# Editing an antibody Fv against a DUF2958 domain-containing protein

The target is a DUF2958 domain-containing protein: MIEIQRERRGYDFVPTEATEWAKLYSTENVKAGEKLLVAHYFIGGMDWYVAEIDVEASLAFGYAMLRQGGDEWGYFSLDELEKIAVHPIAVVERDLYWTPKPAREVLPPEAWDWGE

Starting Fv, numbered sequentially along each chain: VH: DVQLQESGPSLVKPSQTLSLTCSVTGDFFQFYSKSWIRKFPGNRLEYMGYVDGLGKTRYNPSLKSRISITRDTSKNQYYLDLNSVTTEDTATYYCANRNSYYWGQGTLVTVSA VL: DIVLTQSPATLSVTPGNSVSLSCRASQSVSNRLHWYQQKSHESPRLLIKYASRLLSGIPSRFSGSGSGTDFTLSINSVETEDFGMYFCQQTYSRSYTFGGGTKLEIK

Predicted starting complex, target first:
């Protein structure tokens, strides 16, 4: 991934430990509420939670909380998230204090039984 | 903010293919799965199907032989093709995200000879 | 397919009064039942997910209840802006289905 906002953030947008995170499609047999959320990205009250990643493709599967009821599980590009900038100075940040945890500990009940 | 806009013909002849486009604007909407829903005269709603961010589709079984939902990520658009239409396919067609929170304004398609 | 039967088909109410709208499923849908509002010349708007979970920005006079086969949308003290169509939807089965709708109109 080529980072445009790297100097602005001062940390890696996709950390080196991402190579140890669950791969895309690897949690298909895990109930949505039990999926491990390994990363959290945010900007201005919007949140993206990562459950699975393809580091080479910069593609994640997780839960996007864009508010106004538009929250859903899905696939999203970490490369596209990295490039988001909202004037005057905001960029999407990776939550550096995030510890991996089950989706049910963070996400609302509507997210726990997705997929069926 | 995210906006969806349906476009396409308002009149289609029986036996032809109905083809619609949904244009998506807003930096975040490309992250959501894209769906089509239609409303018949008499206010009956039907969920037609969706396509996800990897191009995988899921269709209403009653439409499975006639429906195709596709996307062009370079244009930020997705499409509905419904083959072999009849007058019973006359409806207002909506594009929406899979969880049906964001909707387009709808476009009426009349199937008539 | 799971059939959702909404009743009544039309409900006339004087603003300020309370109403309840019924949605009955042909088989259990657990709590996978959602409610939408559609006003004239507008697209549908999601009000309630999972039978009883009110979405952010929806007035608290709306509430939902039920599970399994019998579901109710309640509007406490109807306001003039509430008139329009109301639909239930189930997402329990692979074939998502909607109810036939209830028209809420001024008496």
């Amino acid at each position: 991934m080529i980072e445009i906002q790297r100097e602005r953030r001062g940390y890696d947008f996709v950390p080196t430990e991402a190579t140890e995170w669950a791969k895309l499609y690897s949690t298909e047999n895990v109930k949505a509420g039990e999926k491990l959320l390994v990363a959290h990205y945010f900007i201005g009250g919007m949140d993206w939670y990562v459950a699975e990643i393809d580091v080479e493709a910069s593609l994640a599967f997780g839960y996007a909380m864009l508010r106004q009821g538009g929250d859903e599980w899905g696939y999203f590009s970490l490369d596209e998230l990295e490039k988001i900038a909202v004037h005057p100075i905001a960029v999407v940040e990776r939550d550096l204090y995030w510890t991996p945890k089950p989706a049910r500990e963070v996400l609302p009940p509507e997210a726990w039984d997705w997929g069926e | 903010d995210v906006q969806l806009q349906e476009s396409g013909p308002s009149l289609v002849k029986p036996s032809q293919t109905l083809s619609l486009t949904c244009s998506v604007t807003g930096d975040f909407f490309q992250f959501y799965s894209k769906s089509w829903i239609r409303k018949f005269p008499g206010n009956r709603l039907e969920y037609m199907g969706y396509v996800d961010g990897l191009g995988k589709t899921r269709y209403n079984p009653s439409l499975k032989s006639r429906i195709s939902i596709t996307r062009d990520t370079s244009k930020n658009q997705y499409y509905l093709d419904l083959n072999s239409v009849t007058t019973e396919d006359t409806a207002t067609y909506y594009c929406a995200n899979r969880n049906s929170y964001y909707w387009g304004q709808g476009t009426l398609v009349t199937v008539s000879a | 397919d799971i059939v959702l039967t909404q009743s009544p088909a039309t409900l006339s109410v004087t603003p300020g009064n309370s109403v309840s709208l019924s949605c009955r499923a042909s088989q259990s849908v657990s709590n996978r039942l959602h409610w939408y509002q559609q006003k004239s010349h507008e697209s549908p708007r999601l009000l309630i997910k999972y039978a009883s979970r009110l979405l952010s920005g929806i007035p608290s006079r709306f509430s939902g209840s039920g599970s399994g086969t019998d579901f109710t949308l309640s509007i406490n003290s109807v306001e003039t802006e509430d008139f329009g169509m109301y639909f239930c939807q189930q997402t329990y089965s692979r074939s998502y289905t909607f109810g036939g709708g209830t028209k809420l109109e001024i008496k």

All structures and outcomes here are computed rather than measured, so real binding may differ.

## Design 1: H:L54V and L:L55K

Heavy-chain H:Leu54 rests against the target's Tyr25 and Tyr75, while light-chain L:Leu55 only grazes Gly69 (target residues carry no prefix). Under H:L54V and L:L55K, the interface is predicted to become stronger, and this design becomes the baseline.

The pose shifts. H:Val54 sits against Leu59, Tyr75 and Phe76, H:Phe31 reaches Ile84, and H:Arg58 forms a salt bridge with Glu116. L:Lys55 finds no lasting partner. Compact valine plausibly suits its hydrophobic patch, but the two edits cannot be credited separately.

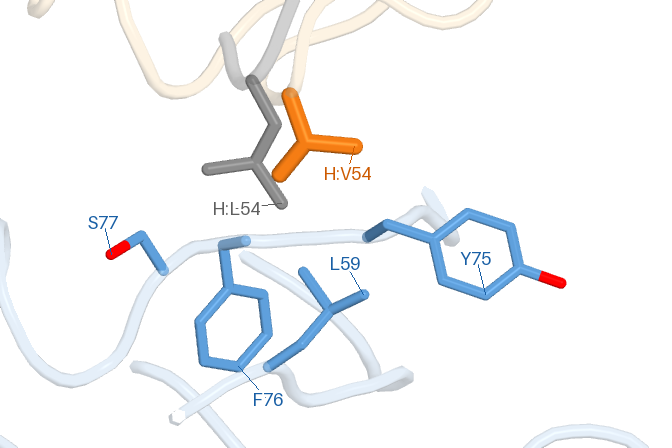
H:L54V, with the old binder overlaid on the new pose, shows the old side chain in gray, the new in orange, and target Leu59, Tyr75, Phe76 and Ser77 in blue. Throughout, dashed lines are the polar contacts of just the one model drawn; the text follows the consensus of the predictions, so the two can differ.

## Design 2: H:G53P

H:Gly53, in CDR-H2, lightly brushes Tyr75. After H:G53P, the predicted affinity is higher, and the edit is kept.

Proline hardly touches Tyr75 either, but H:Val54 gains Ser77, H:Lys56 gains Tyr75 and H:Tyr50 hydrogen-bonds to Glu116, while some CDR-H1 contacts go. Proline restricts the backbone, so it may help by holding its neighbors in place.

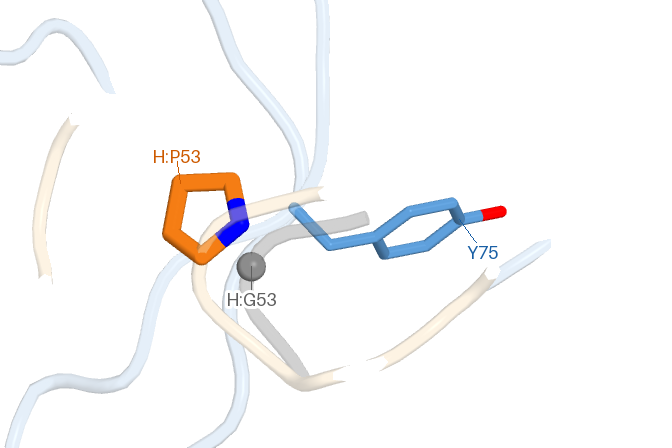
H:G53P beside target Tyr75.

## Design 3: L:R32F

L:Arg32, in CDR-L1, hydrogen-bonds to the Glu110 backbone and leans on Trp114. For L:R32F, the computed affinity comes out about level, so the baseline stands.

Phenylalanine lies against Asp113 and Trp114, and H:Asn99 gains a bond to Glu72, but heavy-chain links to Glu116 disappear. The gains and losses may roughly cancel.

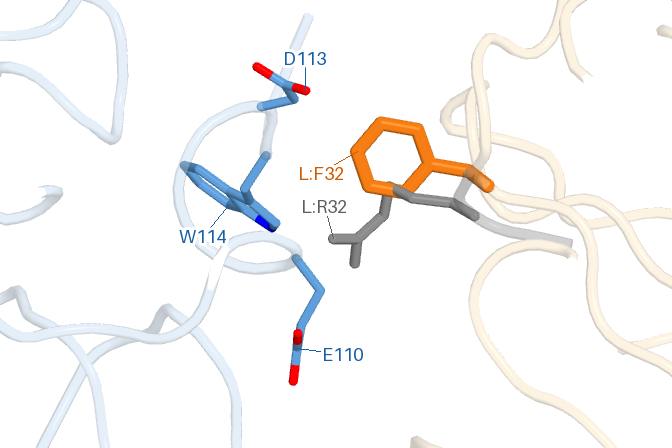
L:R32F with target Glu110, Asp113 and Trp114.

## Design 4: H:R98Q

H:Arg98, in CDR-H3, forms salt bridges with Glu72 and Glu116 and hydrogen-bonds to the Trp73 backbone. What is modeled here is H:R98Q, and it appears to impair binding severely. Arginine stays.

The variant cannot be placed reliably on the target. Glutamine is shorter and neutral, so it probably cannot replace a long cation among acidic side chains.

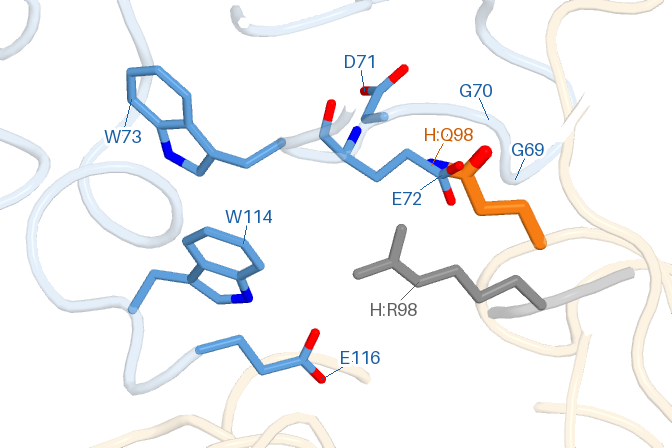
H:R98Q overlaid on the earlier pose, near target Glu72, Trp73 and Glu116.

## Design 5: L:Y96W

L:Tyr96, in CDR-L3, touches Glu116 and hydrogen-bonds to it. L:Y96W is expected to make the Fv bind worse, and it is dropped.

Tryptophan makes no consistent contact, and H:Tyr50 and H:Arg58 also lose Glu116, despite new contacts elsewhere. The larger ring may disturb the region where the two chains meet.

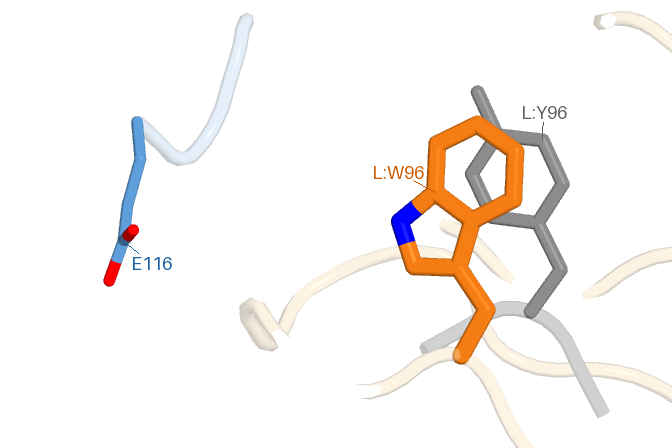
L:Y96W beside target Glu116.

## Design 6: H:F31R

H:Phe31, in CDR-H1, nestles among Trp48, Glu80, Leu81 and Ile84. With H:F31R in place, the binder is predicted to fall far short of the baseline, which is retained.

No dependable pose emerges. Although Glu80 offers an opposite charge, the site is mostly hydrophobic, and burying arginine there is probably costly.

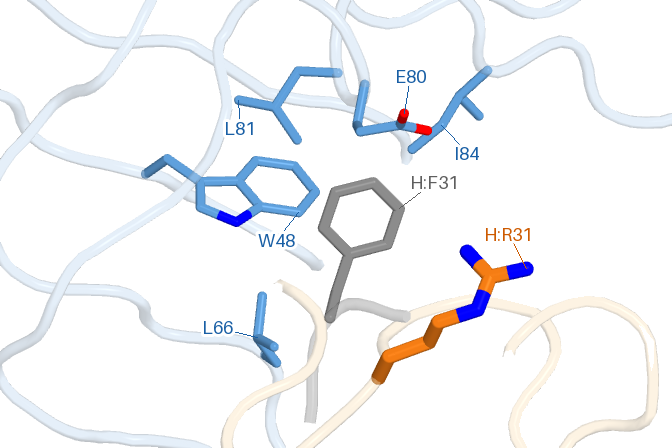
H:F31R overlaid on the earlier pose, among target Trp48, Glu80, Leu81 and Ile84.

## Design 7: H:S33Y

H:Ser33, also in CDR-H1, hydrogen-bonds to Glu72. Under H:S33Y, the modeled interface becomes much weaker, so serine remains.

The variant's placement is too uncertain to read contacts from. Tyrosine keeps a hydroxyl but carries it on a large ring, which likely does not fit where serine does.

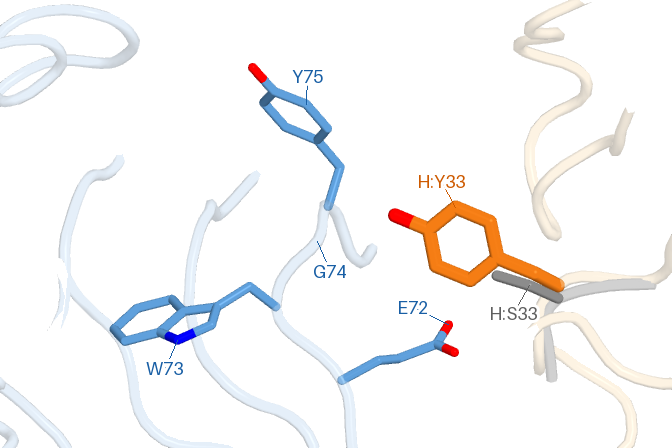
H:S33Y overlaid on the earlier pose, along target Glu72 to Tyr75.

## Design 8: H:P53F and L:Y92H

H:Pro53 skims Tyr75, and L:Tyr92 in CDR-L3 rests on Gly115. After H:P53F and L:Y92H, the predicted affinity is far lower, and neither is kept.

In a shifted pose, H:Phe53 touches Leu59, Tyr75, Ser77 and Glu80, while L:His92 just reaches Glu116. H:Ser33 loses its bond to Glu72. The new ring may gain its contacts by displacing the binder, though either edit could be responsible.

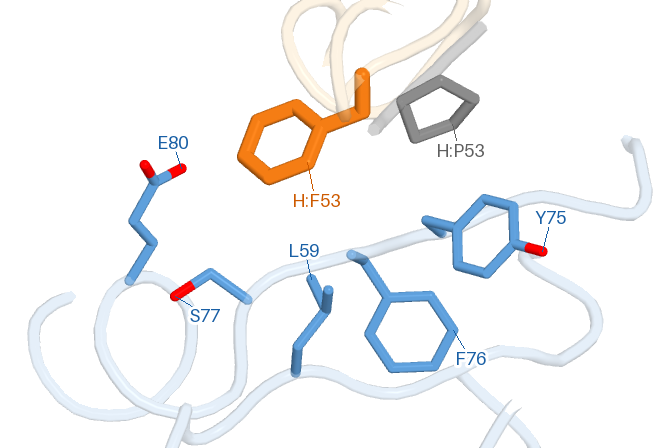
H:P53F, with the old binder overlaid on the new pose, near target Leu59, Tyr75, Ser77 and Glu80.

## Design 9: L:Y96K

L:Tyr96 still holds Glu116 in the baseline. For L:Y96K, the computed affinity is essentially flat, and tyrosine stays.

Lysine does not settle on Glu116 despite its charge, while CDR-H3 trades some contacts for others. Both lysine and tryptophan give up the Glu116 bond, so tryptophan's penalty more likely comes from its bulk than from that loss alone.

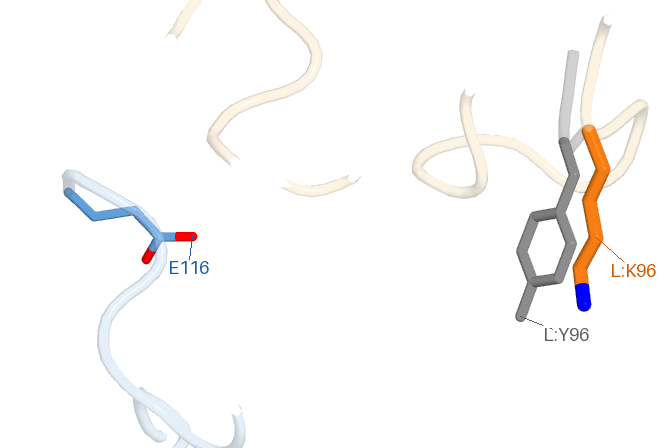
L:Y96K beside target Glu116.

## Design 10: H:Y50G

H:Tyr50, in CDR-H2, hydrogen-bonds to Glu116. When H:Y50G is modeled, it appears to impair binding greatly, and it is set aside.

Glycine has no stable contact and the pose shifts, separating H:Val54 from Ser77, H:Lys56 from Tyr75 and H:Arg58 from Glu116. Design 3 loses the same tyrosine hydrogen bond without a clear cost, so the ring's support of the loop may matter more.

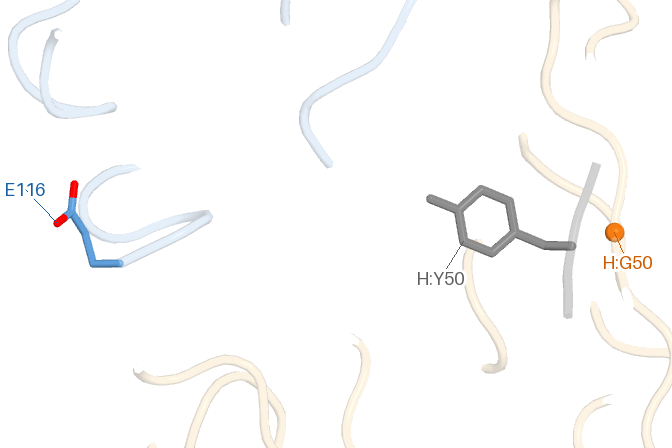
H:Y50G with target Glu116.

## Design 11: H:Y32R

H:Tyr32, in CDR-H1, lies against Leu66, Gln68 and Gly70, hydrogen-bonding to Gln68 and the Leu66 backbone. H:Y32R is predicted to make the Fv bind better, and it joins the baseline.

Arginine keeps the Leu66 packing and bonds to the backbone of Leu66, Arg67 and Gln68. Its guanidinium group is a versatile donor, which probably suits this loop's carbonyls. H:Phe28 also regains Ile84, while H:Tyr50 and H:Arg98 let go of Glu116.

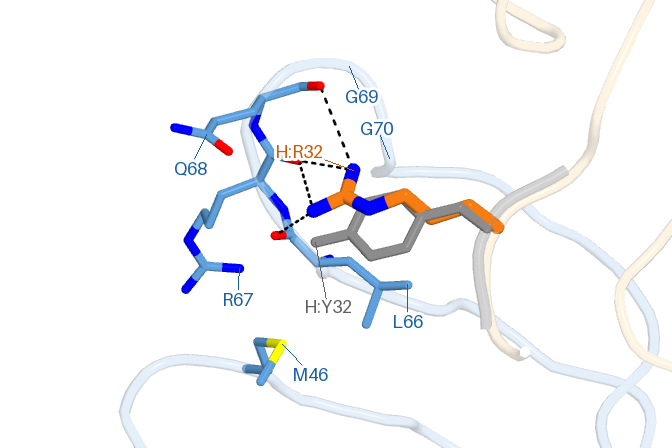
H:Y32R beside target Met46 and Leu66 to Gly70.

## Design 12: H:N99R

H:Asn99, in CDR-H3, hydrogen-bonds to the backbone of Gly69 and Asp71. With H:N99R in place, the binder is expected to underperform the baseline, so asparagine stays.

Arginine only brushes Gly69, Asp71 and Glu72 and forms no salt bridge. A short amide placed against the backbone seems more useful here than an added charge.

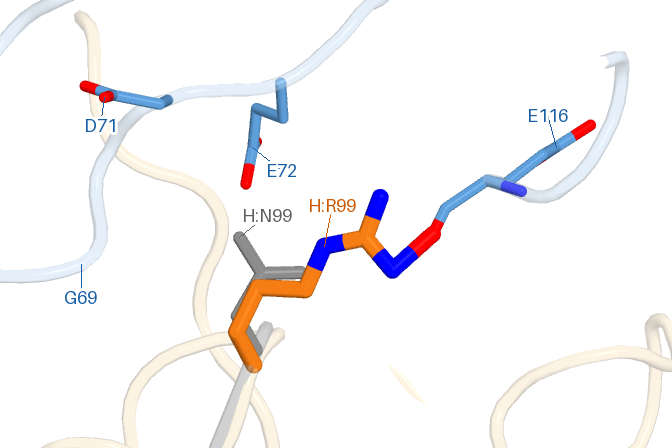
H:N99R near target Gly69, Asp71, Glu72 and Glu116.

## Design 13: H:Q30I

H:Gln30, in CDR-H1, has only glancing contact with Glu80 and Ile84. Under H:Q30I, the interface is predicted to become much weaker, and the edit is discarded.

Isoleucine packs against Glu80, and the contacts do not explain so large a drop.

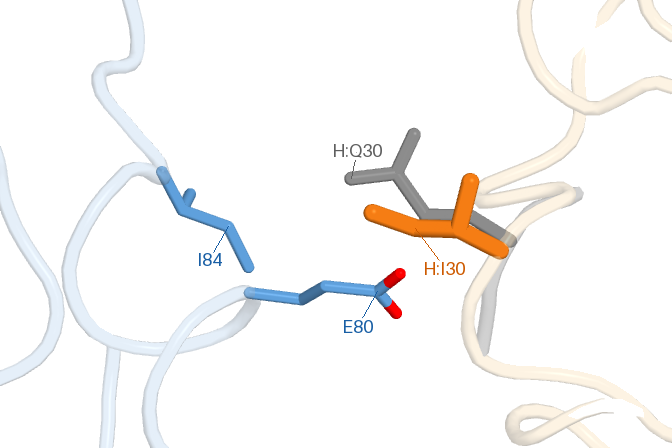
H:Q30I with target Glu80 and Ile84.

## Design 14: H:F31L and H:R98M

H:Phe31 occupies the site lined by Trp48, Glu80, Leu81 and Ile84, and H:Arg98 holds Glu72 and the Trp73 backbone. After H:F31L and H:R98M, the computed affinity is far lower. The baseline is unchanged.

There is no trustworthy pose. Leucine offers less surface than the ring, and methionine cannot form a salt bridge. Either loss could matter, so leucine's effect alone is unknown.

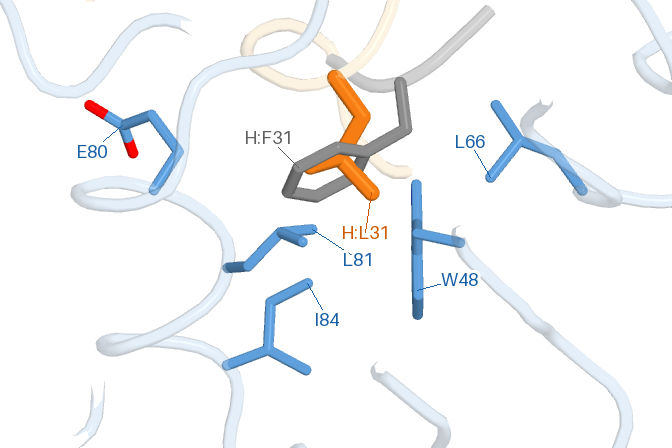
H:F31L among target Trp48, Leu66, Glu80, Leu81 and Ile84.

## Design 15: H:V54R and L:Y50F

H:Val54 sits on Leu59, Tyr75, Phe76 and Ser77, while L:Tyr50 in CDR-L2 touches Glu110. For H:V54R with L:Y50F, the predicted affinity goes sharply down, and both are dropped.

L:Phe50 still touches Glu110, but the pose shifts. H:Arg54 lies against Tyr25 and Phe61, pairing with Glu52 close to the like-charged Lys35, and H:Phe31 loses Trp48, Glu80 and Leu81. A charge may be unwelcome on valine's patch, though this pair does not isolate it.

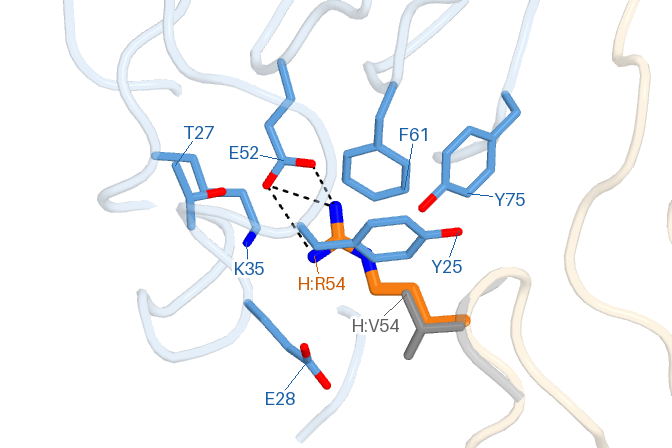
H:V54R, with the old binder overlaid on the new pose, near target Tyr25, Lys35, Glu52 and Phe61.

## Design 16: H:F28Y and H:K56Q

H:Phe28 in CDR-H1 contacts Met46 and Ile84, and H:Lys56 in CDR-H2 lies along Tyr75. Modeled together, H:F28Y and H:K56Q appear to impair binding, so neither is carried forward.

H:Tyr28 keeps Met46 but loses Ile84, while H:Gln56 still touches Tyr75. A hydroxyl may sit poorly on that nonpolar surface, or lysine's charge may help against this acidic target.

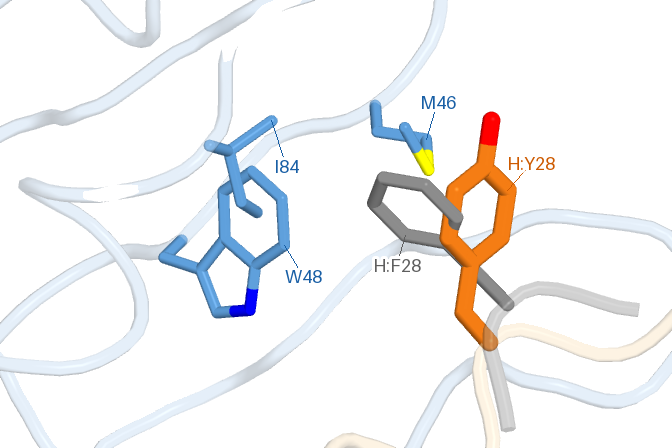
H:F28Y beside target Met46, Trp48 and Ile84.

## Design 17: L:R32H

L:Arg32 now bonds to the backbone of Glu110 and Asp113 and leans on Trp114. L:R32H is predicted to make the Fv bind better, and it enters the baseline.

Histidine keeps only the Asp113 backbone bond, so the contacts do not account for the gain. Possibly it makes that bond with less flexibility to lose than arginine, whereas the phenylalanine ring tried earlier has no donor.

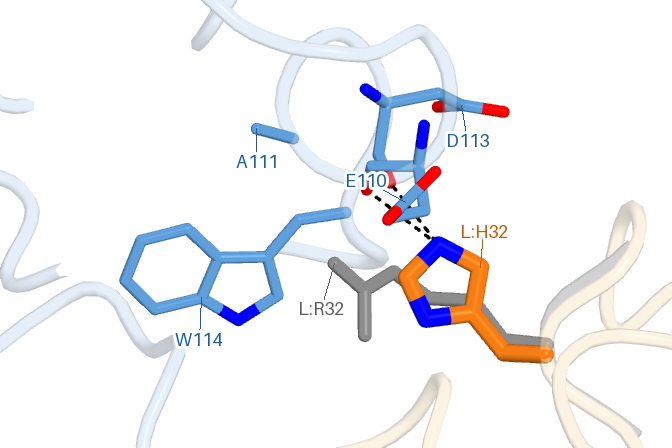
L:R32H with target Glu110, Ala111, Asp113 and Trp114.

## Design 18: H:Q30I and H:N99R

H:Gln30 grazes Ile84, and H:Asn99 bonds to Glu72 and the backbone of Gly69 and Asp71. With H:Q30I and H:N99R in place, the binder is predicted to trail the baseline badly, and the pair is rejected.

The Fv adopts a different pose, with H:Ile30 on Ala64 and Gly74 and H:Arg99 on Trp114. Each edit is unfavorable alone, and the new contacts apparently do not make up for the old arrangement.

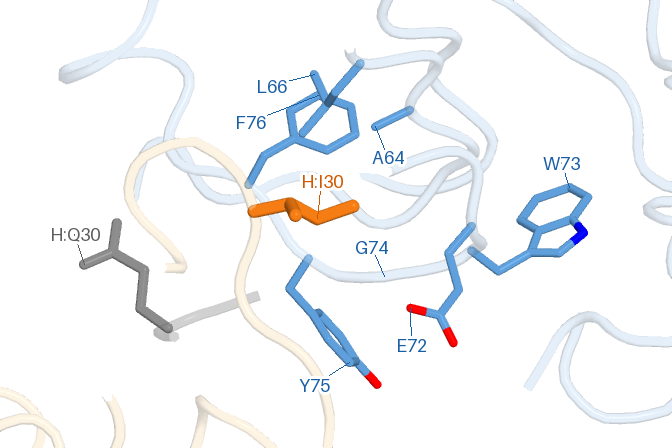
H:Q30I, with the old binder overlaid on the new pose, near target Ala64, Leu66 and Gly74.

## What this target wants from a binder

The best design overall is design 17, predicted to bind far better than the start. It carries H:Y32R, H:G53P, H:L54V, L:R32H and L:L55K: VH: DVQLQESGPSLVKPSQTLSLTCSVTGDFFQFRSKSWIRKFPGNRLEYMGYVDPVGKTRYNPSLKSRISITRDTSKNQYYLDLNSVTTEDTATYYCANRNSYYWGQGTLVTVSA VL: DIVLTQSPATLSVTPGNSVSLSCRASQSVSNHLHWYQQKSHESPRLLIKYASRLKSGIPSRFSGSGSGTDFTLSINSVETEDFGMYFCQQTYSRSYTFGGGTKLEIK

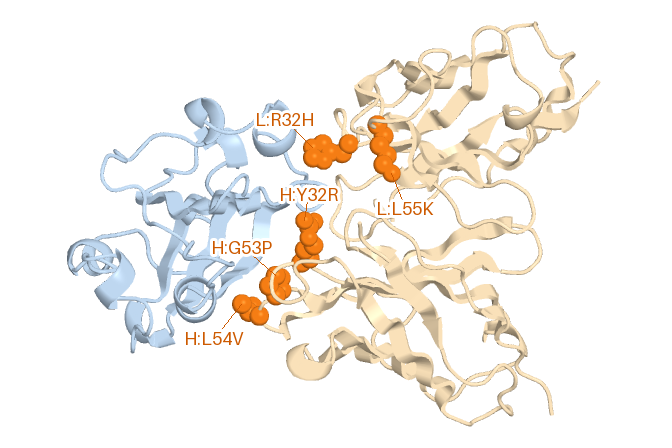
The final complex, with the target pale blue, the binder pale orange and side chains that differ from the start as orange spheres.

The predictions favor hydrophobic side chains on two patches. H:Phe28 and H:Phe31 cover the surface around Met46, Trp48, Leu81 and Ile84. Compact H:Val54, with proline before it, covers Leu59 and Tyr75 to Ser77.

Between those patches, they favor well-placed hydrogen-bond donors. Glu72 takes small H:Ser33, cationic H:Arg98 and the amide of H:Asn99, while the backbone from Leu66 to Asp71 takes H:Arg32, H:Asn97 and H:Asn99. H:Tyr101 and H:Tyr102 rest on Gln68. The light chain holds the target's C-terminal stretch, with L:Tyr50 and L:Arg53 at Glu110, and polar L:Ser30, L:His32 and L:Tyr92 at Asp113. Contacts with Glu116 appear dispensable.

The predictions argue against arginine at H:31 or H:99, a bulky ring at H:33, tryptophan at L:96 and a neutral residue at H:98. They also favor keeping H:Gln30 and H:Tyr50, whose tested replacements are costly even though neither residue makes much direct contact with the target.